# Fitting an antibody to a mixed charged and hydrophobic surface

This site poses two chemical problems at once. Acidic and basic side chains share one helix, while nonpolar side chains and loop backbone lie nearby, so a binder must cover greasy surface without leaving buried polar groups unpaired. The target is a dinitrogenase iron-molybdenum cofactor biosynthesis domain-containing protein from Chloroflexota.

Target sequence: MATLKIAVATADGERLTAHFGETPWYEVFTIEDGKIVARERRAKPYHDDHDHEPGAHAGEHRHGGGGRNFFEPIQDCQILIAGGMGERAYEWAKSLGLEVYLTKGKVEEVVQAYLDGTLQHDPRRVHRSHH

Starting antibody Fv: VH: EVQLVESGGGLIQPGGSLRLSCVVSGFNIDLSKMSWIRQAPGKGLEWVSVILLVGRALYADSVKGRFTISRDSSQNTLYLQMNSLRAEDTAVYYCARSLPINDAWGQGTLVTVSS VL: DIQMTQSPSPLSASVGDRVTITCQASQDIYKHLNWYQQKPGKAPKLLIHDAKRLQAGVPSRFSGSGSGTDFTFTISSLQPEDIATYYCQQDLLNPLTFGGGTKVEIK

Co-folded model of the target and the binder:
Amino acid sequence: MATLKIAVATADGERLTAHFGETPWYEVFTIEDGKIVARERRAKPYHDDHDHEPGAHAGEHRHGGGGRNFFEPIQDCQILIAGGMGERAYEWAKSLGLEVYLTKGKVEEVVQAYLDGTLQHDPRRVHRSHH
Amino acid sequence: EVQLVESGGGLIQPGGSLRLSCVVSGFNIDLSKMSWIRQAPGKGLEWVSVILLVGRALYADSVKGRFTISRDSSQNTLYLQMNSLRAEDTAVYYCARSLPINDAWGQGTLVTVSS
Amino acid sequence: DIQMTQSPSPLSASVGDRVTITCQASQDIYKHLNWYQQKPGKAPKLLIHDAKRLQAGVPSRFSGSGSGTDFTFTISSLQPEDIATYYCQQDLLNPLTFGGGTKVEIK
């Protein structure tokens, strides 16, 4: 059977945080047969909101070369859960084939809600021009 | 190359059963949401069912309790078991990899339910 | 259930015309709106997702816009190969629902 991996963006490993671009960690859950079989922390690229201004210095992506690849550490994951996300990052994640859920709460509770099929995506947590 | 090939359609009497198959190549069926979508002759598209990555299935109210979506990981194949068929189930049935970006559809298989 | 209403249906236009199709949702679906093209005798093909995002390989004459309940699909200059039926579809809530379709014909 295929192994699924769920990435959860979090600052503390306990609760979802509102600003994906500023969140320094993923908690990655490995799922086999609908059950959590492993959990690991991975470093995530991040920035403050001023690093991403459009125009003149927008290309000053402080966490590497010409831009941040927020999703490089989770290329093996199928699902991304976060507390909130800018529209560009959200569309980028979806373009990479990630199933994205934006919500609030505790990391373990949202992962279990996904496994139970009850996790709901909150489209209000996609932020235009905000971080 | 991504391909989806449906089969198993045909003519059946009301109350009968059919099982549709969708053989997939070019991706692992367990790593995508997979859907059945149908189109009655001369009509629009109607979502029928989806199987989520964790294996949970969801159904349109019109087929709930009569249809069962499933997948076989070893055969990379999606199924739709259709029981208690009704005339209004007559349609071309498509399997599809559900959104996001790499949406792909099979060619469809015709199911005709008539006495 | 979220009802999706398309207009016009059908639509006749000349080669080179700007074609506009609208789709209205019965409730706020944010940007969870997709557009499909179905040519006669073929399976549907996804053109646009998230209201405005073109799939890879889709010609730039196709575009989408809108959010909330009102959405627009545009072909900037109709080509003969664009004869098809176009469907909108919401993917916010199950059951996933499609508009009734707009058949585009060359007059």

All structures and binding outcomes here come from computation, not experiment. Binder residues are marked HC (heavy chain) or LC (light chain) and numbered sequentially along each chain. The template is the best design so far.

## 1. HC Pro100 and LC Lys31

Changing HC Pro100 to Val (CDR-H3) and LC Lys31 to Gln (CDR-L1) sharply decreases predicted affinity. In the template, the proline rests against target Lys94 and Gly97, and the LC lysine forms a salt bridge with target Glu87. The new design has no reliable binding mode. Lost loop rigidity or lost charge could be responsible, and neither substitution is kept.

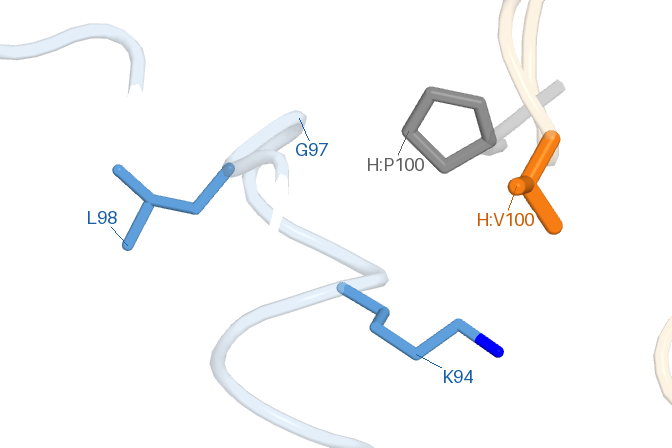
HC Pro100 to Val beside target Lys94, Gly97 and Leu98, with the old side chain gray, the new one orange and target residues blue. Each close-up shows one of several predicted models, with close polar atoms joined by dashes; the text goes by what most predictions agree on, which may be fewer bonds.

## 2. HC Asn102 and LC Arg53

With HC Asn102 to Arg (CDR-H3) and LC Arg53 to Leu (CDR-L2), predicted affinity increases. The leucine still touches target Glu91, and LC Lys52 takes over the salt bridge, which may make the old arginine dispensable. HC position 102 has no consistent partner before or after, so the source of the gain is unclear. Both substitutions enter the template.

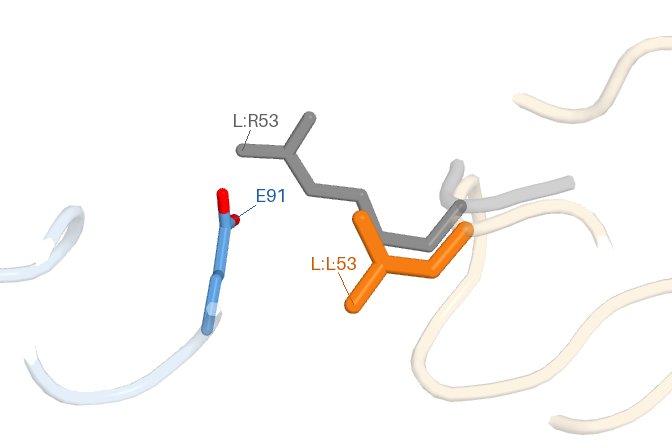
LC Arg53 to Leu beside target Glu91.

## 3. HC Ile101

Trimming HC Ile101 to Val in CDR-H3 increases predicted affinity, and the valine stays. It meets target Ser95 and Gly97 just as isoleucine does. Elsewhere, LC His32 gains a hydrogen bond to target His121, while HC Arg56 loses its packing against target Gly117. The smaller side chain may let the antibody settle more comfortably.

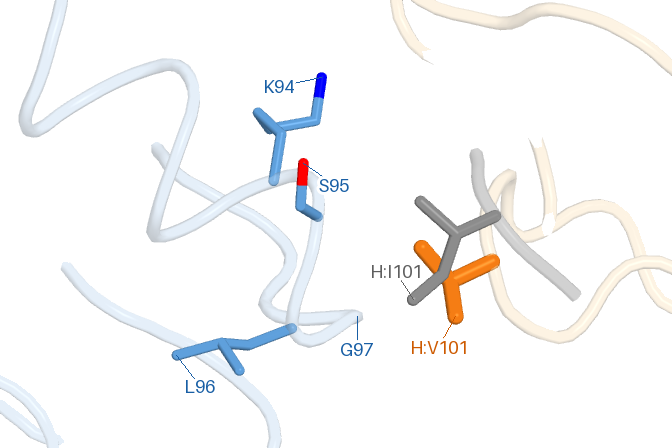
HC Ile101 to Val with target Lys94 through Gly97.

## 4. LC Asp50 and LC Leu92

LC Asp50 to Glu (CDR-L2) and LC Leu92 to Tyr (CDR-L3) bring a large decrease in predicted affinity, so the template stands. Its aspartate pairs with target Lys94, and its leucine covers target Pro123. The variant cannot be placed with confidence. Both replacements are larger, and either might crowd a close fit.

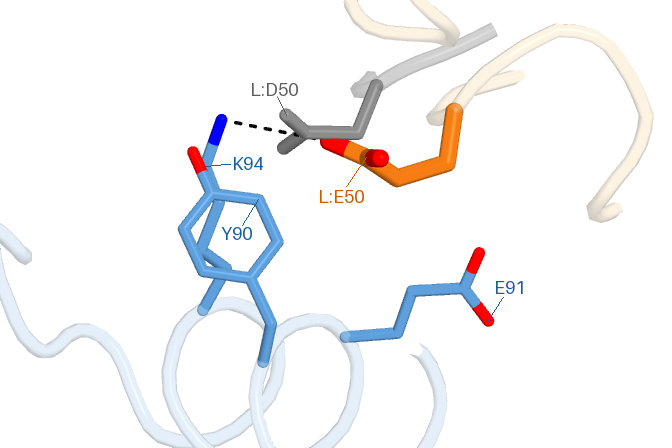
LC Asp50 to Glu near target Tyr90, Glu91 and Lys94.

## 5. LC Tyr30 and LC Lys31

In CDR-L1, LC Tyr30 to His with LC Lys31 to Asp decreases predicted affinity steeply. The template's tyrosine lies against target Pro123 and Arg124, and its lysine pairs with target Glu87 despite the nearby positive charge of target Arg128. No dependable complex emerges for the variant. Aspartate may repel Glu87, and histidine offers less packing surface. Both are discarded.

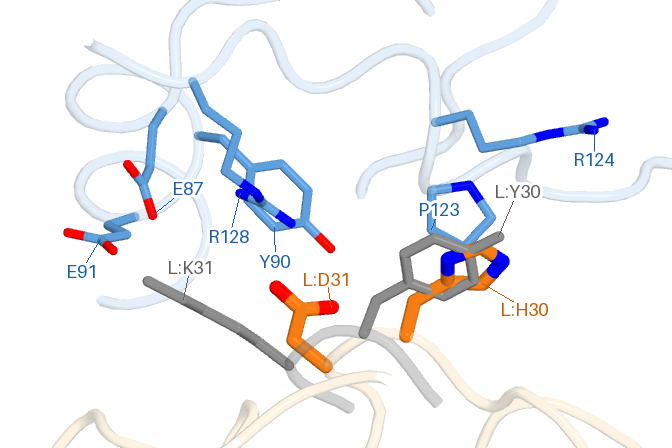
LC Tyr30 to His and LC Lys31 to Asp near target Glu87, Pro123, Arg124 and Arg128.

## 6. HC Lys33 and HC Arg56

After HC Lys33 to Gln (CDR-H1) and HC Arg56 to Trp (CDR-H2), predicted affinity decreases greatly. The template has a salt bridge from that lysine to target Glu99 and a hydrogen bond from the arginine to the target's Gly117 backbone. The new binding geometry is uncertain, leaving lost polar contacts and tryptophan's bulk as possible causes. The template is unchanged.

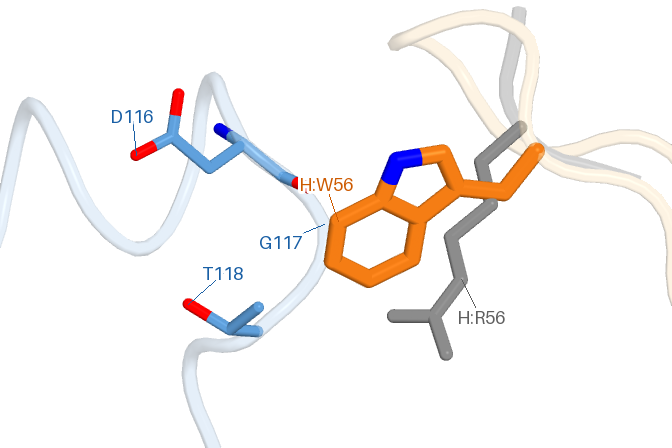
HC Arg56 to Trp, laid onto the template's pose, near target Asp116, Gly117 and Thr118.

## 7. HC Leu99 and LC His32

Combining HC Leu99 to Asn (CDR-H3) with LC His32 to Glu (CDR-L1) increases predicted affinity. Histidine's hydrogen bond to target His121 gives way to one with target Tyr90 and a salt bridge with target Lys94. HC position 99 merely grazes the target, before and after. The new charge pair plausibly helps, although packing also shifts elsewhere and HC Lys33 loses its salt bridge. Both substitutions carry forward.

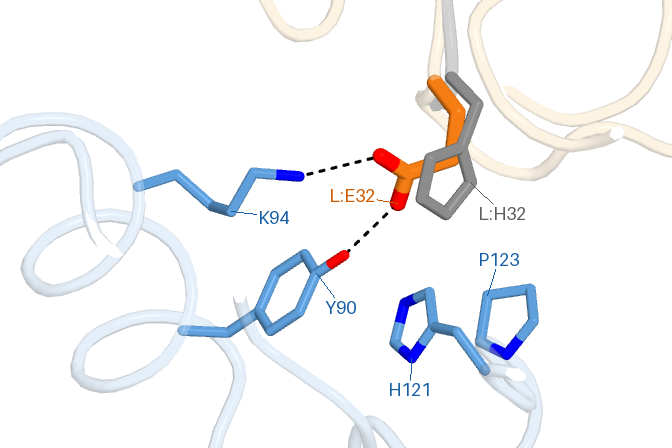
LC His32 to Glu among target Tyr90, Lys94, His121 and Pro123.

## 8. HC Arg56 and LC His49

HC Arg56 to Tyr, together with the framework substitution LC His49 to Val, decreases predicted affinity substantially. Neither new side chain holds a contact, whereas the arginine bonds to target Gly117 and the histidine brushes target Lys94 and Ser95. LC Tyr30 also lets go of target Glu87, Tyr90 and Val126. These losses appear to outweigh a restored HC Lys33 salt bridge, and the design is dropped.

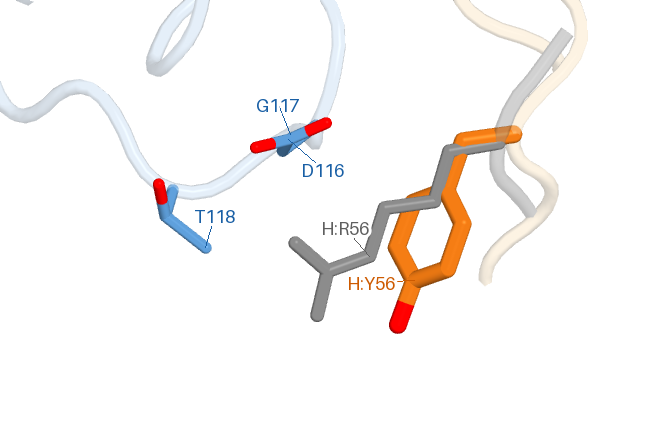
HC Arg56 to Tyr near target Asp116, Gly117 and Thr118.

## 9. HC Leu31 and HC Val101

For HC Leu31 to Glu (CDR-H1) plus HC Val101 to Thr, the decrease in predicted affinity is large. Glutamate scarcely reaches target Ala2, against which the leucine packs. Threonine keeps valine's contacts with target Ser95 and Gly97 but loses target Leu96. Either position may favor a nonpolar group, which costs less to remove from water. The template stays.

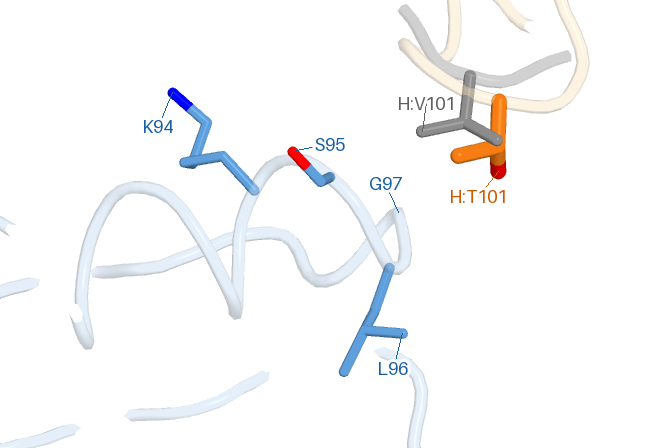
HC Val101 to Thr with target Lys94 through Gly97.

## 10. LC Tyr30 and LC Leu92

LC Tyr30 to Phe and LC Leu92 to Arg leave predicted affinity about level. Lacking a hydroxyl, phenylalanine loses the hydrogen bond to target Glu87, and it trades target Tyr90 and Val126 for Arg124. The new arginine bonds to the target's His121 backbone, and both positions still cover target Pro123. Gains and losses may cancel, and neither substitution is adopted.

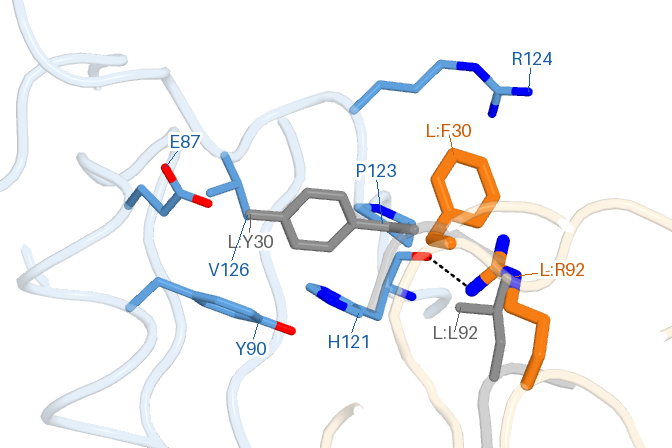
LC Tyr30 to Phe and LC Leu92 to Arg near target Glu87, Tyr90, His121 and Pro123.

## 11. HC Val54 and HC Arg56

Changing HC Val54 to Pro and HC Arg56 to Ile, both in CDR-H2, increases predicted affinity. Proline keeps target Tyr114 and Leu115 and adds target Leu4. Isoleucine gives up the backbone hydrogen bond but lies against target Asp116 and Gly117. Compact packing and a stiffer loop may more than repay that bond. This becomes the template.

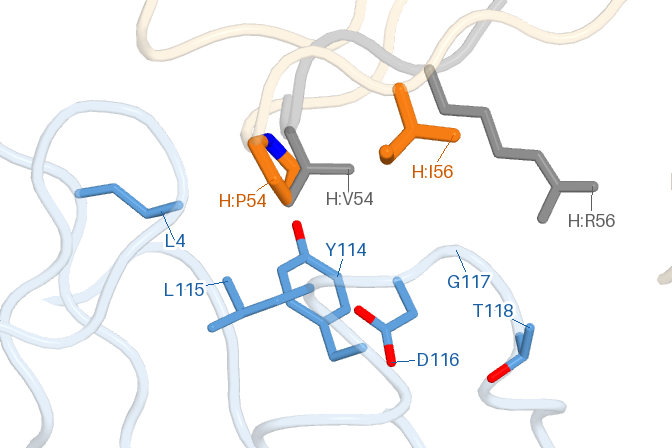
HC Val54 to Pro and HC Arg56 to Ile with target Leu4 and Tyr114 through Thr118.

## 12. HC Leu53 and HC Pro54

With HC Leu53 to Phe and HC Pro54 to Leu in the same loop, predicted affinity decreases. Phenylalanine keeps target Leu4 and exchanges target Gln78 for Ile79, while the new leucine retains proline's partners. HC Ile56 loses target Gly117, but other contacts form, so contacts alone do not explain the result. Added bulk or flexibility may be costly. Neither substitution is retained.

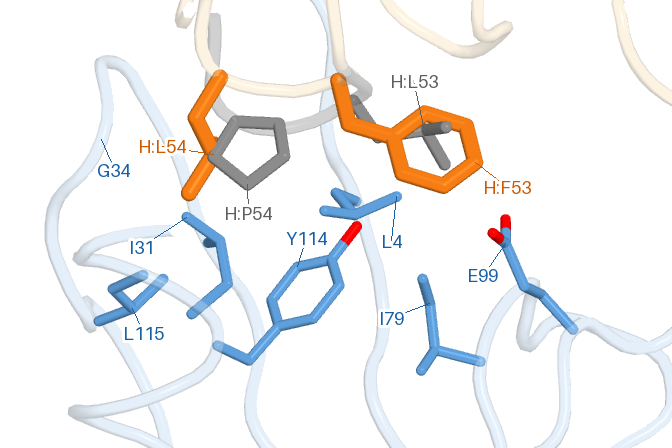
HC Leu53 to Phe and HC Pro54 to Leu near target Leu4, Ile79, Tyr114 and Leu115.

## 13. HC Leu52 and HC Leu53

HC Leu52 to Thr and HC Leu53 to Pro, also in CDR-H2, give an increase in predicted affinity. HC position 52 has no stable contact either way, and the proline keeps target Leu4 while losing target Gln78. HC Lys33 regains its salt bridge to target Glu99. Since direct contact shrinks, a better loop shape is a plausible explanation. Both join the template.

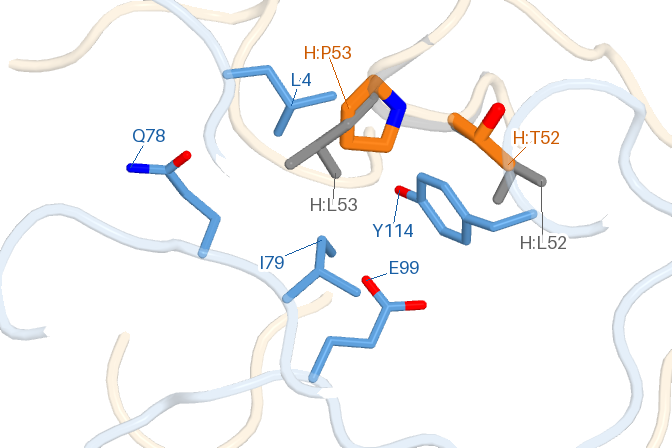
HC Leu53 to Pro and HC Leu52 to Thr near target Leu4, Gln78 and Glu99.

## 14. LC Lys31

On changing LC Lys31 to Arg, predicted affinity is essentially unchanged. Both side chains bridge target Glu87 and Glu91, and arginine adds packing against Glu87. Positive charge seems to matter more than the group carrying it. The template keeps lysine.

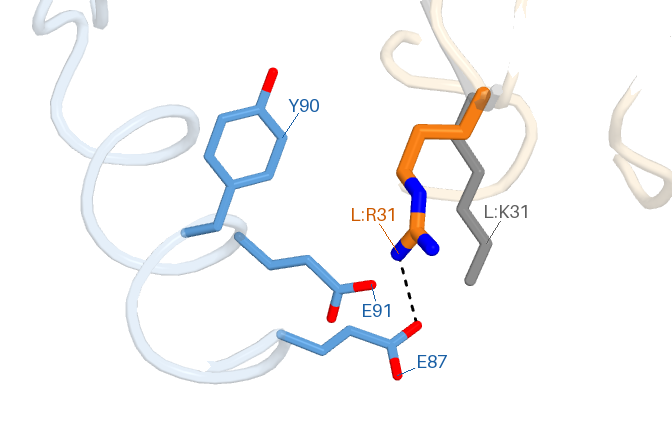
LC Lys31 to Arg beside target Glu87, Tyr90 and Glu91.

## 15. HC Leu31 and LC Asp50

Pairing HC Leu31 to Phe with LC Asp50 to Glu sharply decreases predicted affinity. Phenylalanine keeps target Ala2, Thr3 and Leu4 and adds Gln78, while glutamate preserves the salt bridge to target Lys94. The only visible loss is the HC Lys33 bridge, which hardly explains so large a drop. Either bigger side chain may introduce strain, and both are set aside.

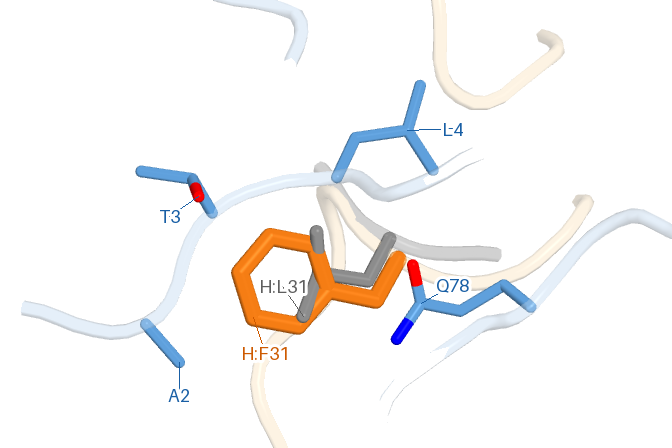
HC Leu31 to Phe with target Ala2, Thr3, Leu4 and Gln78.

## 16. HC Leu31 and HC Asn99

When HC Leu31 to Phe accompanies HC Asn99 to Tyr, predicted affinity decreases greatly. Phenylalanine has the same partners as leucine. Tyrosine replaces asparagine's hydrogen bond to the target's Gly97 backbone with packing and a hydrogen bond at target Glu99. The lost backbone anchor or the bulk of either ring could be responsible. The template holds.

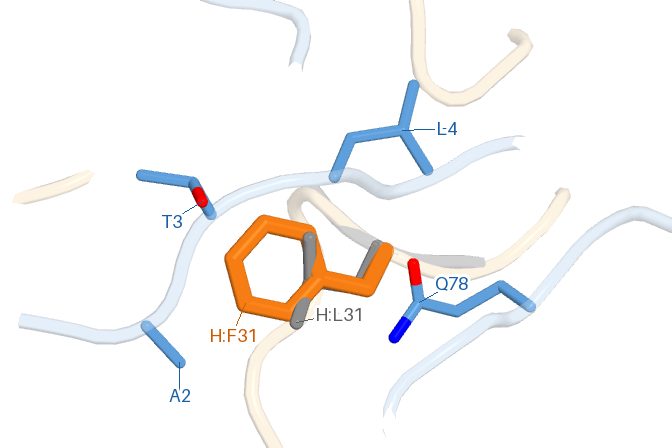
HC Leu31 to Phe near target Ala2, Thr3, Leu4 and Gln78.

## What the predictions favor

Design 13 is the best overall, with predicted affinity far above the start and a confidently modelled interface. It carries HC Thr52, Pro53, Pro54, Ile56, Asn99, Val101 and Arg102, plus LC Glu32 and Leu53.

Final sequence: VH: EVQLVESGGGLIQPGGSLRLSCVVSGFNIDLSKMSWIRQAPGKGLEWVSVITPPGIALYADSVKGRFTISRDSSQNTLYLQMNSLRAEDTAVYYCARSNPVRDAWGQGTLVTVSS VL: DIQMTQSPSPLSASVGDRVTITCQASQDIYKELNWYQQKPGKAPKLLIHDAKLLQAGVPSRFSGSGSGTDFTFTISSLQPEDIATYYCQQDLLNPLTFGGGTKVEIK

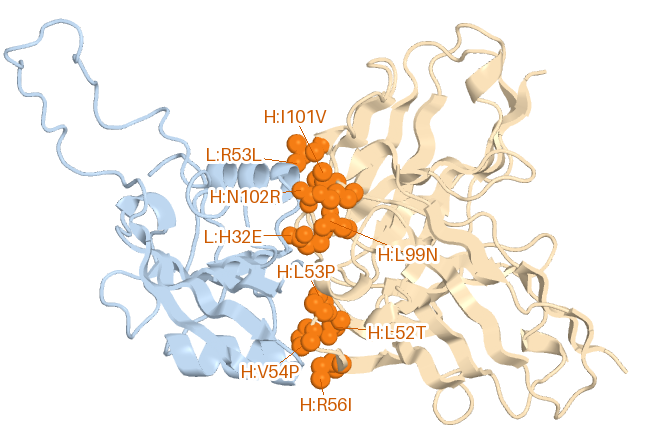
The final complex, with the target pale blue, the binder pale orange and side chains that differ from the start as orange spheres.

Along the charged helix, the predictions favor complementary charges: LC Lys31 (or Arg) facing target Glu87 and Glu91, LC Lys52 also facing Glu91, and LC Glu32 and Asp50 around target Lys94. An aromatic Tyr or Phe at LC position 30 covers target Pro123 alongside LC Leu92.

On the heavy chain, they favor compact nonpolar side chains: HC Leu31 and Pro53 at the target's N-terminal segment, HC Pro54 and Ile56 along target Tyr114 through Gly117, and HC Val101 at target Ser95 and Gly97. Polar anchors complete the model, with HC Lys33 pairing with target Glu99, and HC Asn99 and Arg102 bonding to the target backbone at Gly97 and Leu96.

The predictions disfavor designs that remove the positive charge at LC 31 or HC 33, lengthen LC Asp50, or put aromatic rings at HC 31, 53, 56 or 99. These warnings all come from paired substitutions, so individual blame remains uncertain.